A nanobody against a bacterial Sel1 repeat-containing protein

The starting design was a 122-residue nanobody (VHH) modelled against a helical patch of a bacterial Sel1 repeat-containing protein. All structures here were computed, so every effect on binding is a prediction rather than a measurement.

Target sequence: MATEELIKMKGDRLYKKALYEAQINNDNDAAFKLLTKSIGYKNPKAYYALGTWYLHGKHVEKNLELAIEYLNFSADGKYPEAFFDLGVCFEQGVGVKKDLDRAFEHYLQASLRGDKQSFYEVGRCYYHGIGVEKDQVLADYWLERAEELGITE

Starting nanobody: QVQLVESGGGVVQAGGSLRLSCAASGSLGSKNVMAWYRQAPGNVRRLVAAISSVEGFTNYEDSVRGRFTISRDNAENTVSLQMNSLKPEDTAIYYCNVPIFITPFIKGESSWGQGTQVTVSS

Co-folded model of the target and the binder:
Amino acid sequence: MATEELIKMKGDRLYKKALYEAQINNDNDAAFKLLTKSIGYKNPKAYYALGTWYLHGKHVEKNLELAIEYLNFSADGKYPEAFFDLGVCFEQGVGVKKDLDRAFEHYLQASLRGDKQSFYEVGRCYYHGIGVEKDQVLADYWLERAEELGITE
Amino acid sequence: QVQLVESGGGVVQAGGSLRLSCAASGSLGSKNVMAWYRQAPGNVRRLVAAISSVEGFTNYEDSVRGRFTISRDNAENTVSLQMNSLKPEDTAIYYCNVPIFITPFIKGESSWGQGTQVTVSS
Repeated sequence: MATEELIKMKGDRLYKKALYEAQINNDNDAAFKLLTKSIGYKNPKAYYALGTWYLHGKHVEKNLELAIEYLNFSADGKYPEAFFDLGVCFEQGVGVKKDLDRAFEHYLQASLRGDKQSFYEVGRCYYHGIGVEKDQVLADYWLERAEELGITE
Repeated sequence: QVQLVESGGGVVQAGGSLRLSCAASGSLGSKNVMAWYRQAPGNVRRLVAAISSVEGFTNYEDSVRGRFTISRDNAENTVSLQMNSLKPEDTAIYYCNVPIFITPFIKGESSWGQGTQVTVSS
């Protein structure tokens, strides 16, 4: 087994244990410790989990700098939800300077990697000219795709 | 909102069995946990058993392990609790609860049923 594959398996195993503790045992202290170990193996799902906890102040004290750092590590690992959350951060100026061009870019990256909610956001961006030139034809295309995925706002 | 309806409660002698059922209606999303809680008179509501939609993880309170079995039917949006070898201390109102997760690690709103009475006579 390749060393990179072993590292991934260890990170994934710790992530799965954290998921069990959070969802079944309702023990977020245990989940936090396991997620912290999992990011030691650069697990992008674990980075996303901790990033969103710091972003919203859930189970930990809110920390926007750390949230953005962890979300960026998660996006480096190609985790689609991280691109979506970063898009929202750039659109609203949360933890980063507001930057609509980067917001649109991140939403697009999320959609290309399978994040379903971001199909709506890309369509909304084309519709209103958010970070991209307004284009009603592309807006209609993306919004129709979002509706096919069951997302209407 | 998710609406929950519990059924299957009743009076049974010690050593007997009951099967509780909870039907959920509304939007559950793809990430949820279906759980049974119970509340004996004068006590707080405590977890009995839980089963996740992702991975199918289960957990049981120690006092019911080996006697109770939780299961879910995703096609019917139903969670069941098979209760065997019932004891008088199992007497309680049993509640169904379905927390919905916004992310796998952030709970959203959860719903509770009205409860179903289980009475185990000696």

Numbering runs sequentially along each chain, with no antibody scheme. In the binder's CDR3, F105 sat among target Y15, A18, L19, A22, L35, A49 and W53, and I106 lay against target T52, W53 and K58. In CDR2, F57 covered target K16, L19, Y20 and I24, while E55 formed a salt bridge with target K16. Binder V33 (CDR1) and F101 (CDR3) rested on target Q23.

1. The predicted change in binding for F105M was a decrease. The CDR3 phenylalanine had filled a largely hydrophobic pocket between target helices and made a backbone hydrogen bond to target W53. The methionine mutant could not be placed reliably on the target. A flexible chain may fill this space less well than a flat ring.

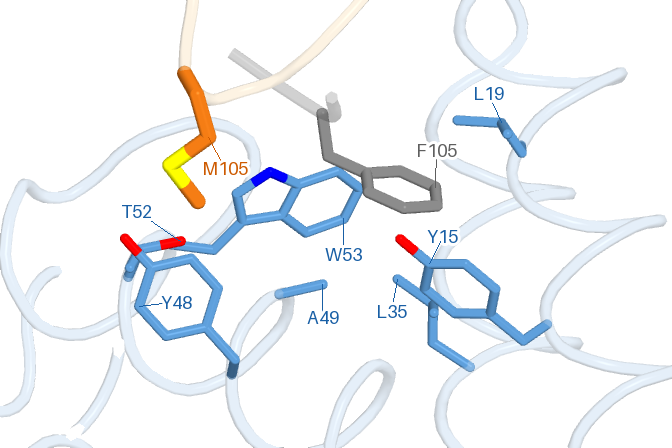
F105M laid onto the earlier pose near target Y15, L19 and W53, with the old side chain gray, the new one orange and target residues blue. Dashes in these pictures mark polar contacts in a single prediction; some don't hold up in repeat predictions, and the text doesn't count them.

2. There was reason to expect that I51V, F57L and F105L together would make binding weaker. In CDR2, I51 had only grazed target I24, but both phenylalanines had made broad contacts. No dependable pose emerged. Losing the rings was a plausible cause, though the three changes could not be separated.

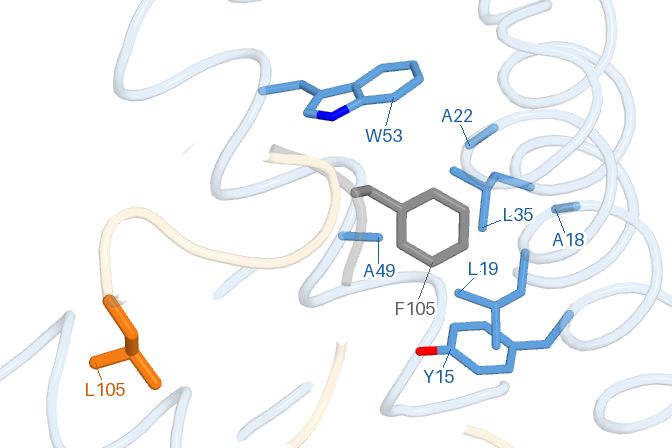
F105L laid onto the earlier pose, among target Y15, L19, A22 and W53.

3. With F57A, the target was predicted to be held more weakly. The CDR2 ring had spanned target K16, L19, Y20 and I24, and the mutant's position on the target was uncertain. Alanine's methyl group was probably too small to cover that stretch of helix.

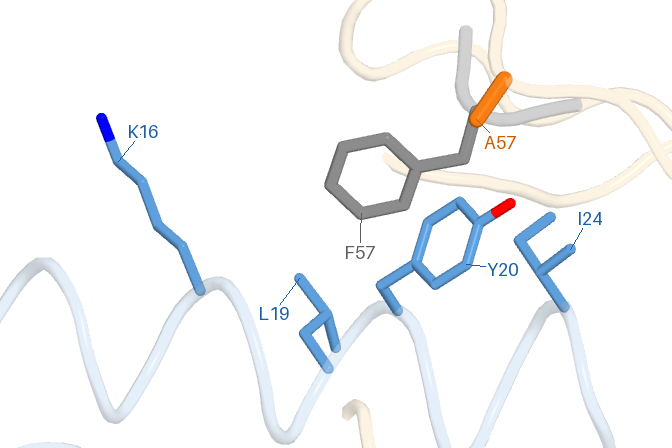
F57A beside target K16, L19, Y20 and I24.

4. The predicted effect of K31I on binding was strongly favorable, and this mutant became the best design so far. The CDR1 lysine had made no lasting contact with the target, and isoleucine only brushed target Q23. So small a contact did not explain the gain. Removing a charge or steadying the loop may have helped.

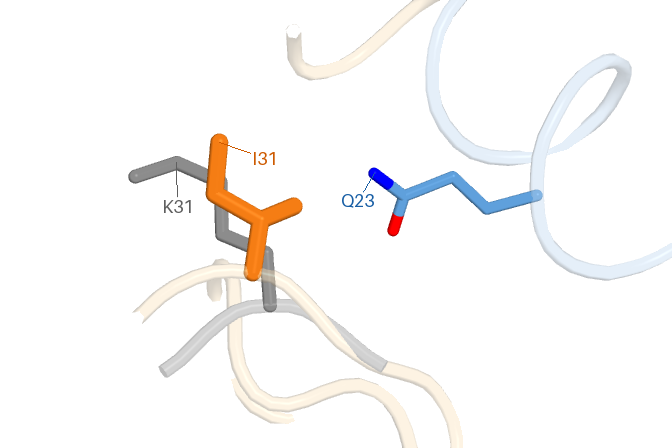
K31I near target Q23.

5. When I102A was added to the K31I design, predicted binding went down sharply. This CDR3 isoleucine had no consistent target contact, yet the alanine mutant had no reliable pose. The contacts offered no explanation, although I102 might have supported the shape of its own loop.

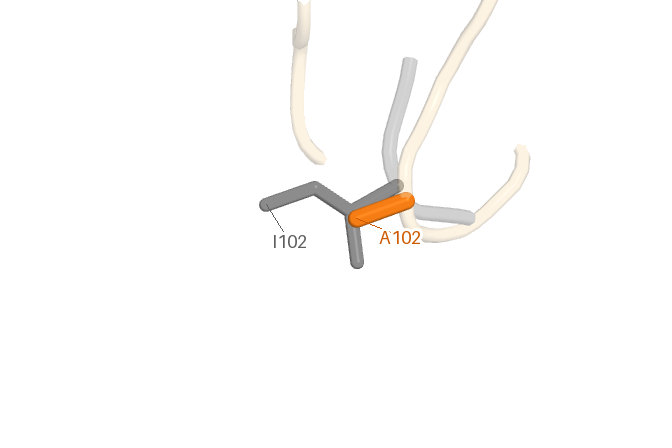
I102A, with no target residue close enough to be drawn.

6. The binder was altered by F105W, and its predicted grip was greatly loosened. Tryptophan kept most pocket contacts and added a hydrogen bond to target Y15, but no longer reached target A31. Binder N59 gained a hydrogen bond to target N25, while binder F57 lost target L19 and binder I106 lost target W53. The larger ring may have displaced its neighbors at a cost the new bonds did not repay.

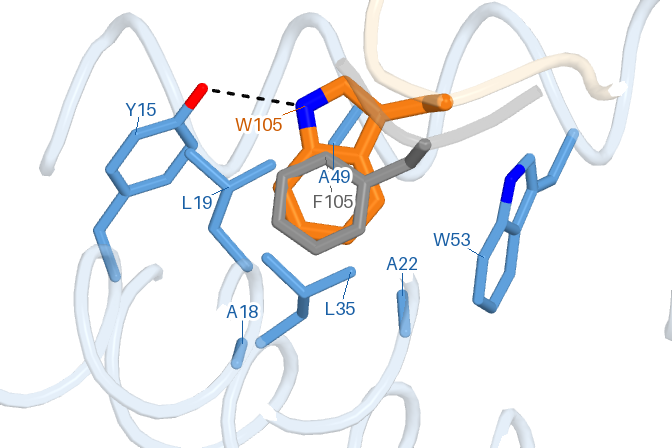
F105W among target Y15, L19, L35 and W53.

7. For P104S, the computed change in binding was a large decrease. The CDR3 proline had hydrogen-bonded to target Q23 through its backbone, and the mutant could not be positioned with confidence. Serine can make the same backbone bond, so the likelier loss was proline's rigidity just before binder F105.

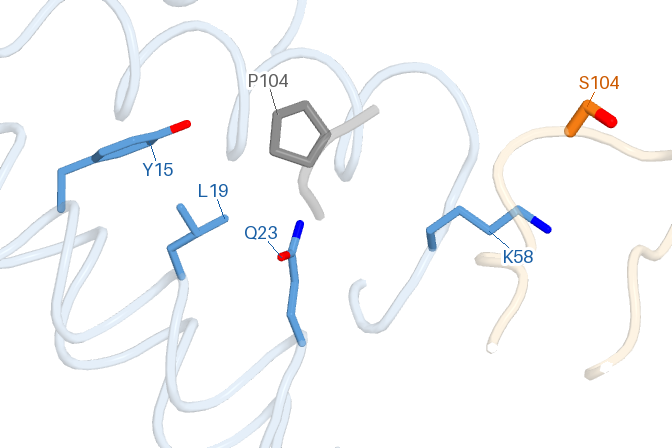
P104S laid onto the earlier pose, near target Y15, L19, Q23 and K58.

8. V54Q, N59L and F101H together were expected to make binding much weaker. In CDR2, V54 had lain against target L19, and N59 had hydrogen-bonded to target Y20 while touching Y20 and I24. In CDR3, F101 had rested on target Q23. No trustworthy pose was found. Two nonpolar side chains became polar and a hydrogen-bonding one became nonpolar, and any of these could have mattered.

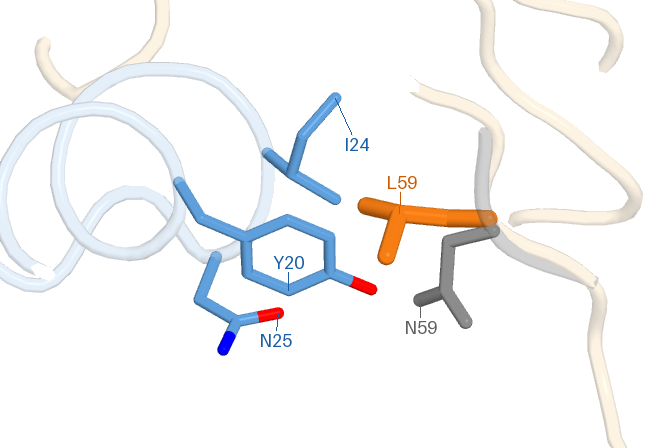
N59L laid onto the earlier pose, beside target Y20, I24 and N25.

9. With P99R, the target was predicted to be held more tightly, and the change was carried forward alongside K31I. Neither proline nor arginine at this CDR3 position made steady contact with the target, and binder N59 stopped packing against target Y20. The contacts did not account for the gain, which may have come from freeing the base of the loop.

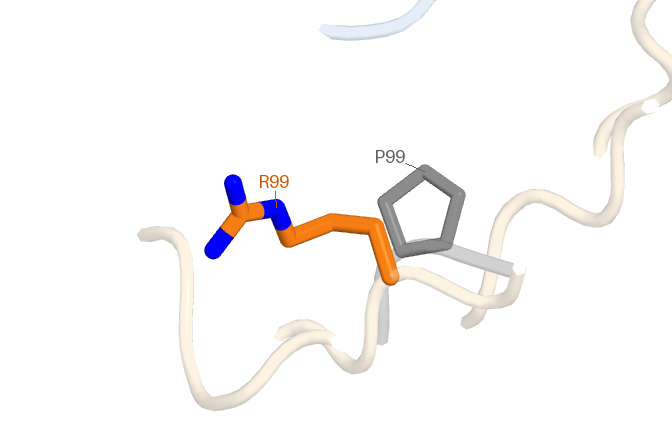
P99R, with no target residue near enough to be shown.

10. The modelled effect of F105L on binding was detrimental. Leucine kept target Y15, L19, A49 and W53, along with the backbone hydrogen bond, but lost target A18, A22, A31 and L35. Binder V54 also left target L19. Leucine was suitably hydrophobic but apparently too short to fill the pocket.

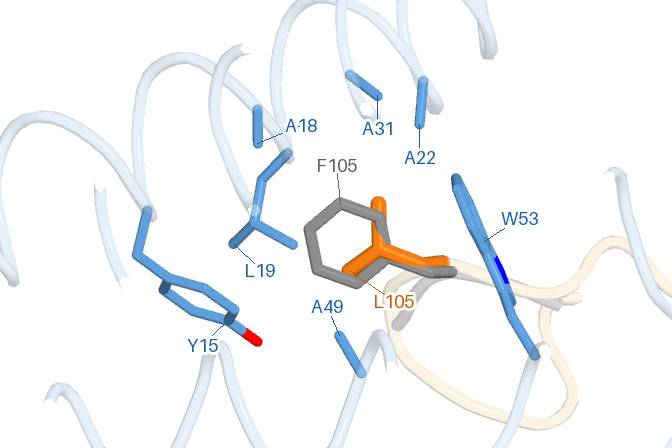
F105L among target Y15, A18, A22, A31 and W53.

11. When S52A, N59Q and K107L were made together, predicted binding went up, and all three joined the best design so far. In CDR2, A52 gave up serine's hydrogen bond to target Q23 and only skimmed target Q23 and I24. The longer Q59 stayed on target I24 and hydrogen-bonded to target Y20. In CDR3, L107 lost lysine's hydrogen bond to target N26 and had no steady contact, while R99 now bonded to the backbone of target Q23. The new bonds may have outweighed the old, but no single change could be credited.

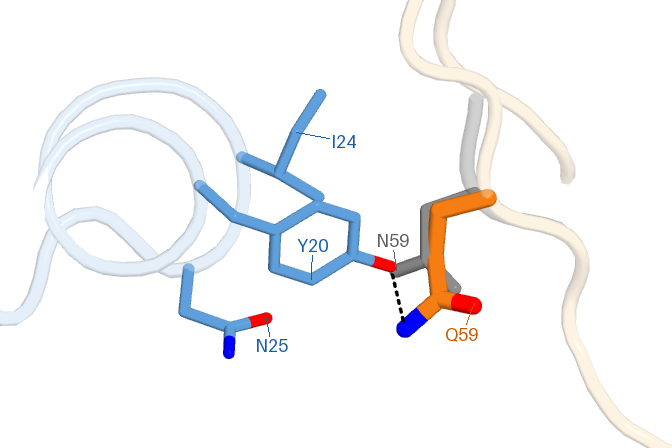
N59Q beside target Y20, I24 and N25.

12. The binder was next altered by F57L, which loosened its predicted grip. Leucine kept target Y20 but lost target K16, L19 and I24. As with alanine, the result suggested that this CDR2 position needed the breadth of the phenyl ring.

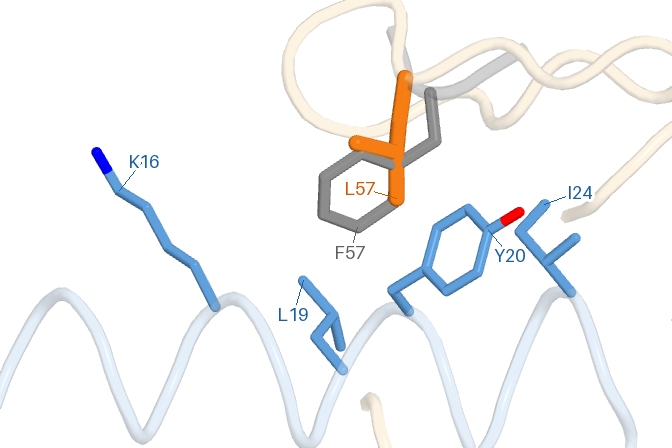
F57L beside target K16, L19, Y20 and I24.

13. For F105L, now on the design carrying S52A, N59Q and K107L, the predicted change in binding was again a decrease. Leucine touched target Y15, L19, L35 and W53 and kept the backbone bond, but missed target A18, A22, A31 and A49. In both backgrounds it lost alanines lining the pocket, consistent with an incomplete fit.

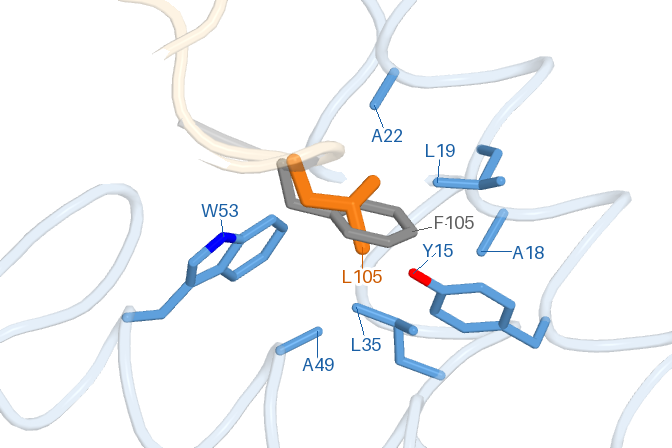
F105L among target Y15, L19, L35 and W53.

14. There was reason to expect that Q59T, T103S and F105Y together would make binding far weaker. In CDR2, T59 stayed on target I24 but lost the hydrogen bond to target Y20. In CDR3, S103 lost threonine's faint contacts with target Y48 and T52. Binder Y105 kept most pocket contacts and bonded to the backbone of target Y15 and L19, but lost target A31 and the backbone bond to target W53. Accommodating the hydroxyl may have shifted the ring, though its share of the loss was not isolated.

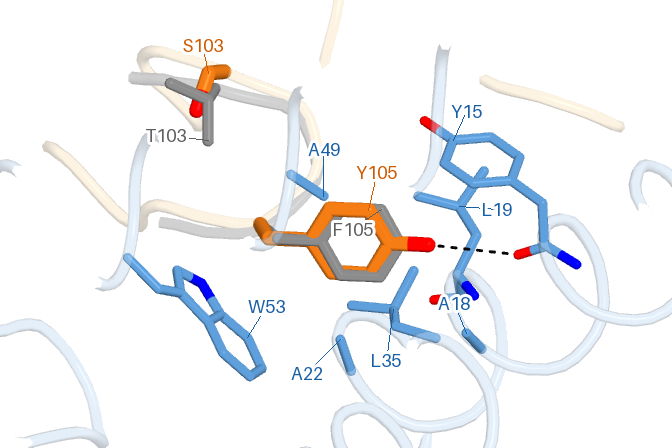
F105Y and T103S, with target Y15, L19, A22 and W53.

15. With F105P, the target was predicted to be held much more weakly. The phenylalanine's pocket contacts gave way to a model with no settled pose. Proline lacks both the ring's reach and a backbone NH, and it probably also distorted CDR3 next to binder P104.

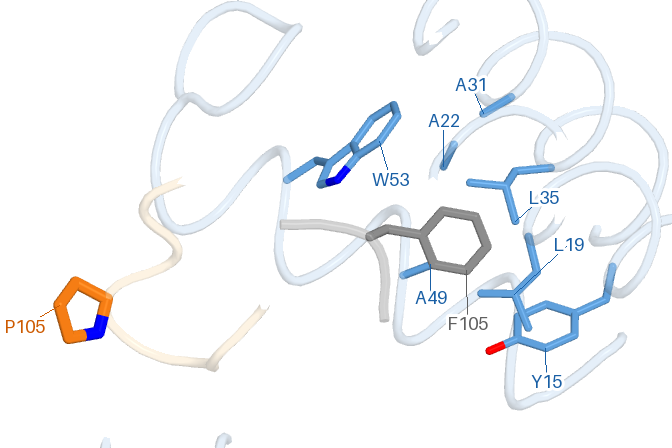
F105P laid onto the earlier pose, near target Y15, L19, L35 and W53.

16. The predicted effect of A52Q, E55F and F57Y, all in CDR2, was detrimental. Binder Q52 hydrogen-bonded to target Q23 and packed against target I24. Binder F55 touched target K16 and L19 but could not keep glutamate's salt bridge. Binder Y57 kept only target K16, losing L19, Y20 and I24, and binder I106 lost target T52. The missing charge pair and reduced ring contact were plausible causes, but could not be told apart.

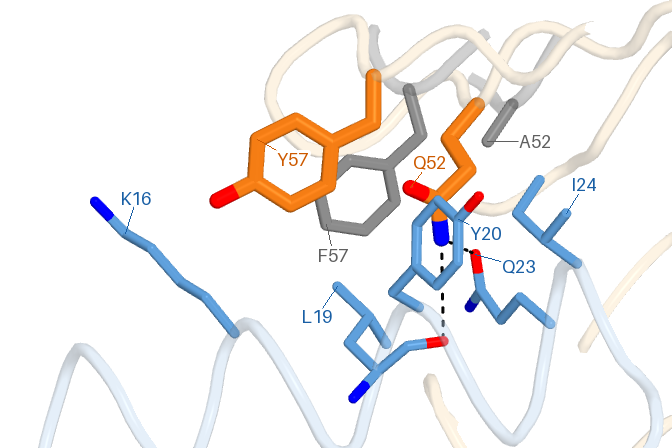
F57Y and A52Q, with target K16, L19, Y20, Q23 and I24.

17. When I106T was made, predicted binding went down. The CDR3 isoleucine had lain against target T52, W53 and K58, whereas threonine made no persistent contact, and binder F105 lost its backbone bond to target W53. A smaller, more polar residue probably covered this surface poorly and left its neighbor less secure.

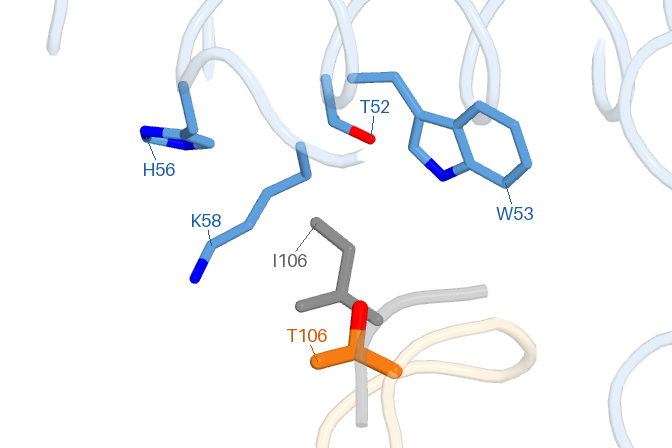
I106T near target T52, W53, H56 and K58.

The best design overall was mutant 11, carrying K31I, S52A, N59Q, P99R and K107L. It had a confidently modelled interface and was predicted to bind far better than the start.

Final sequence: QVQLVESGGGVVQAGGSLRLSCAASGSLGSINVMAWYRQAPGNVRRLVAAIASVEGFTQYEDSVRGRFTISRDNAENTVSLQMNSLKPEDTAIYYCNVRIFITPFILGESSWGQGTQVTVSS

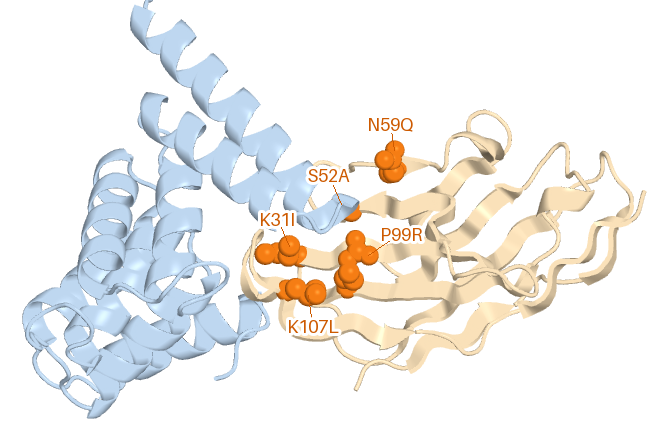
The whole final complex, with the target pale blue, the binder pale orange and the side chains that differ from the start as orange spheres.

Against this target, the predictions favored phenylalanine at binder position 105, in the pocket around target Y15, L19, L35 and W53. Smaller, larger and more flexible replacements all fared worse, as did the mutant containing tyrosine. They also favored a rigid P104 before it, a bulky hydrophobic I106 after it, and a second phenylalanine at binder position 57 across target K16, L19, Y20 and I24.

Around that core, the favored design had an acidic E55 paired with target K16, Q59 bonded to target Y20, and V33, F101 and R99 meeting target Q23, though these contacts were not tested individually. Isoleucine at binder position 31 and arginine at 99 each improved predicted binding with little or no direct contact when introduced. The predictions argued against replacing either core phenylalanine, making position 106 small and polar, or trimming I102 merely because it did not touch the target.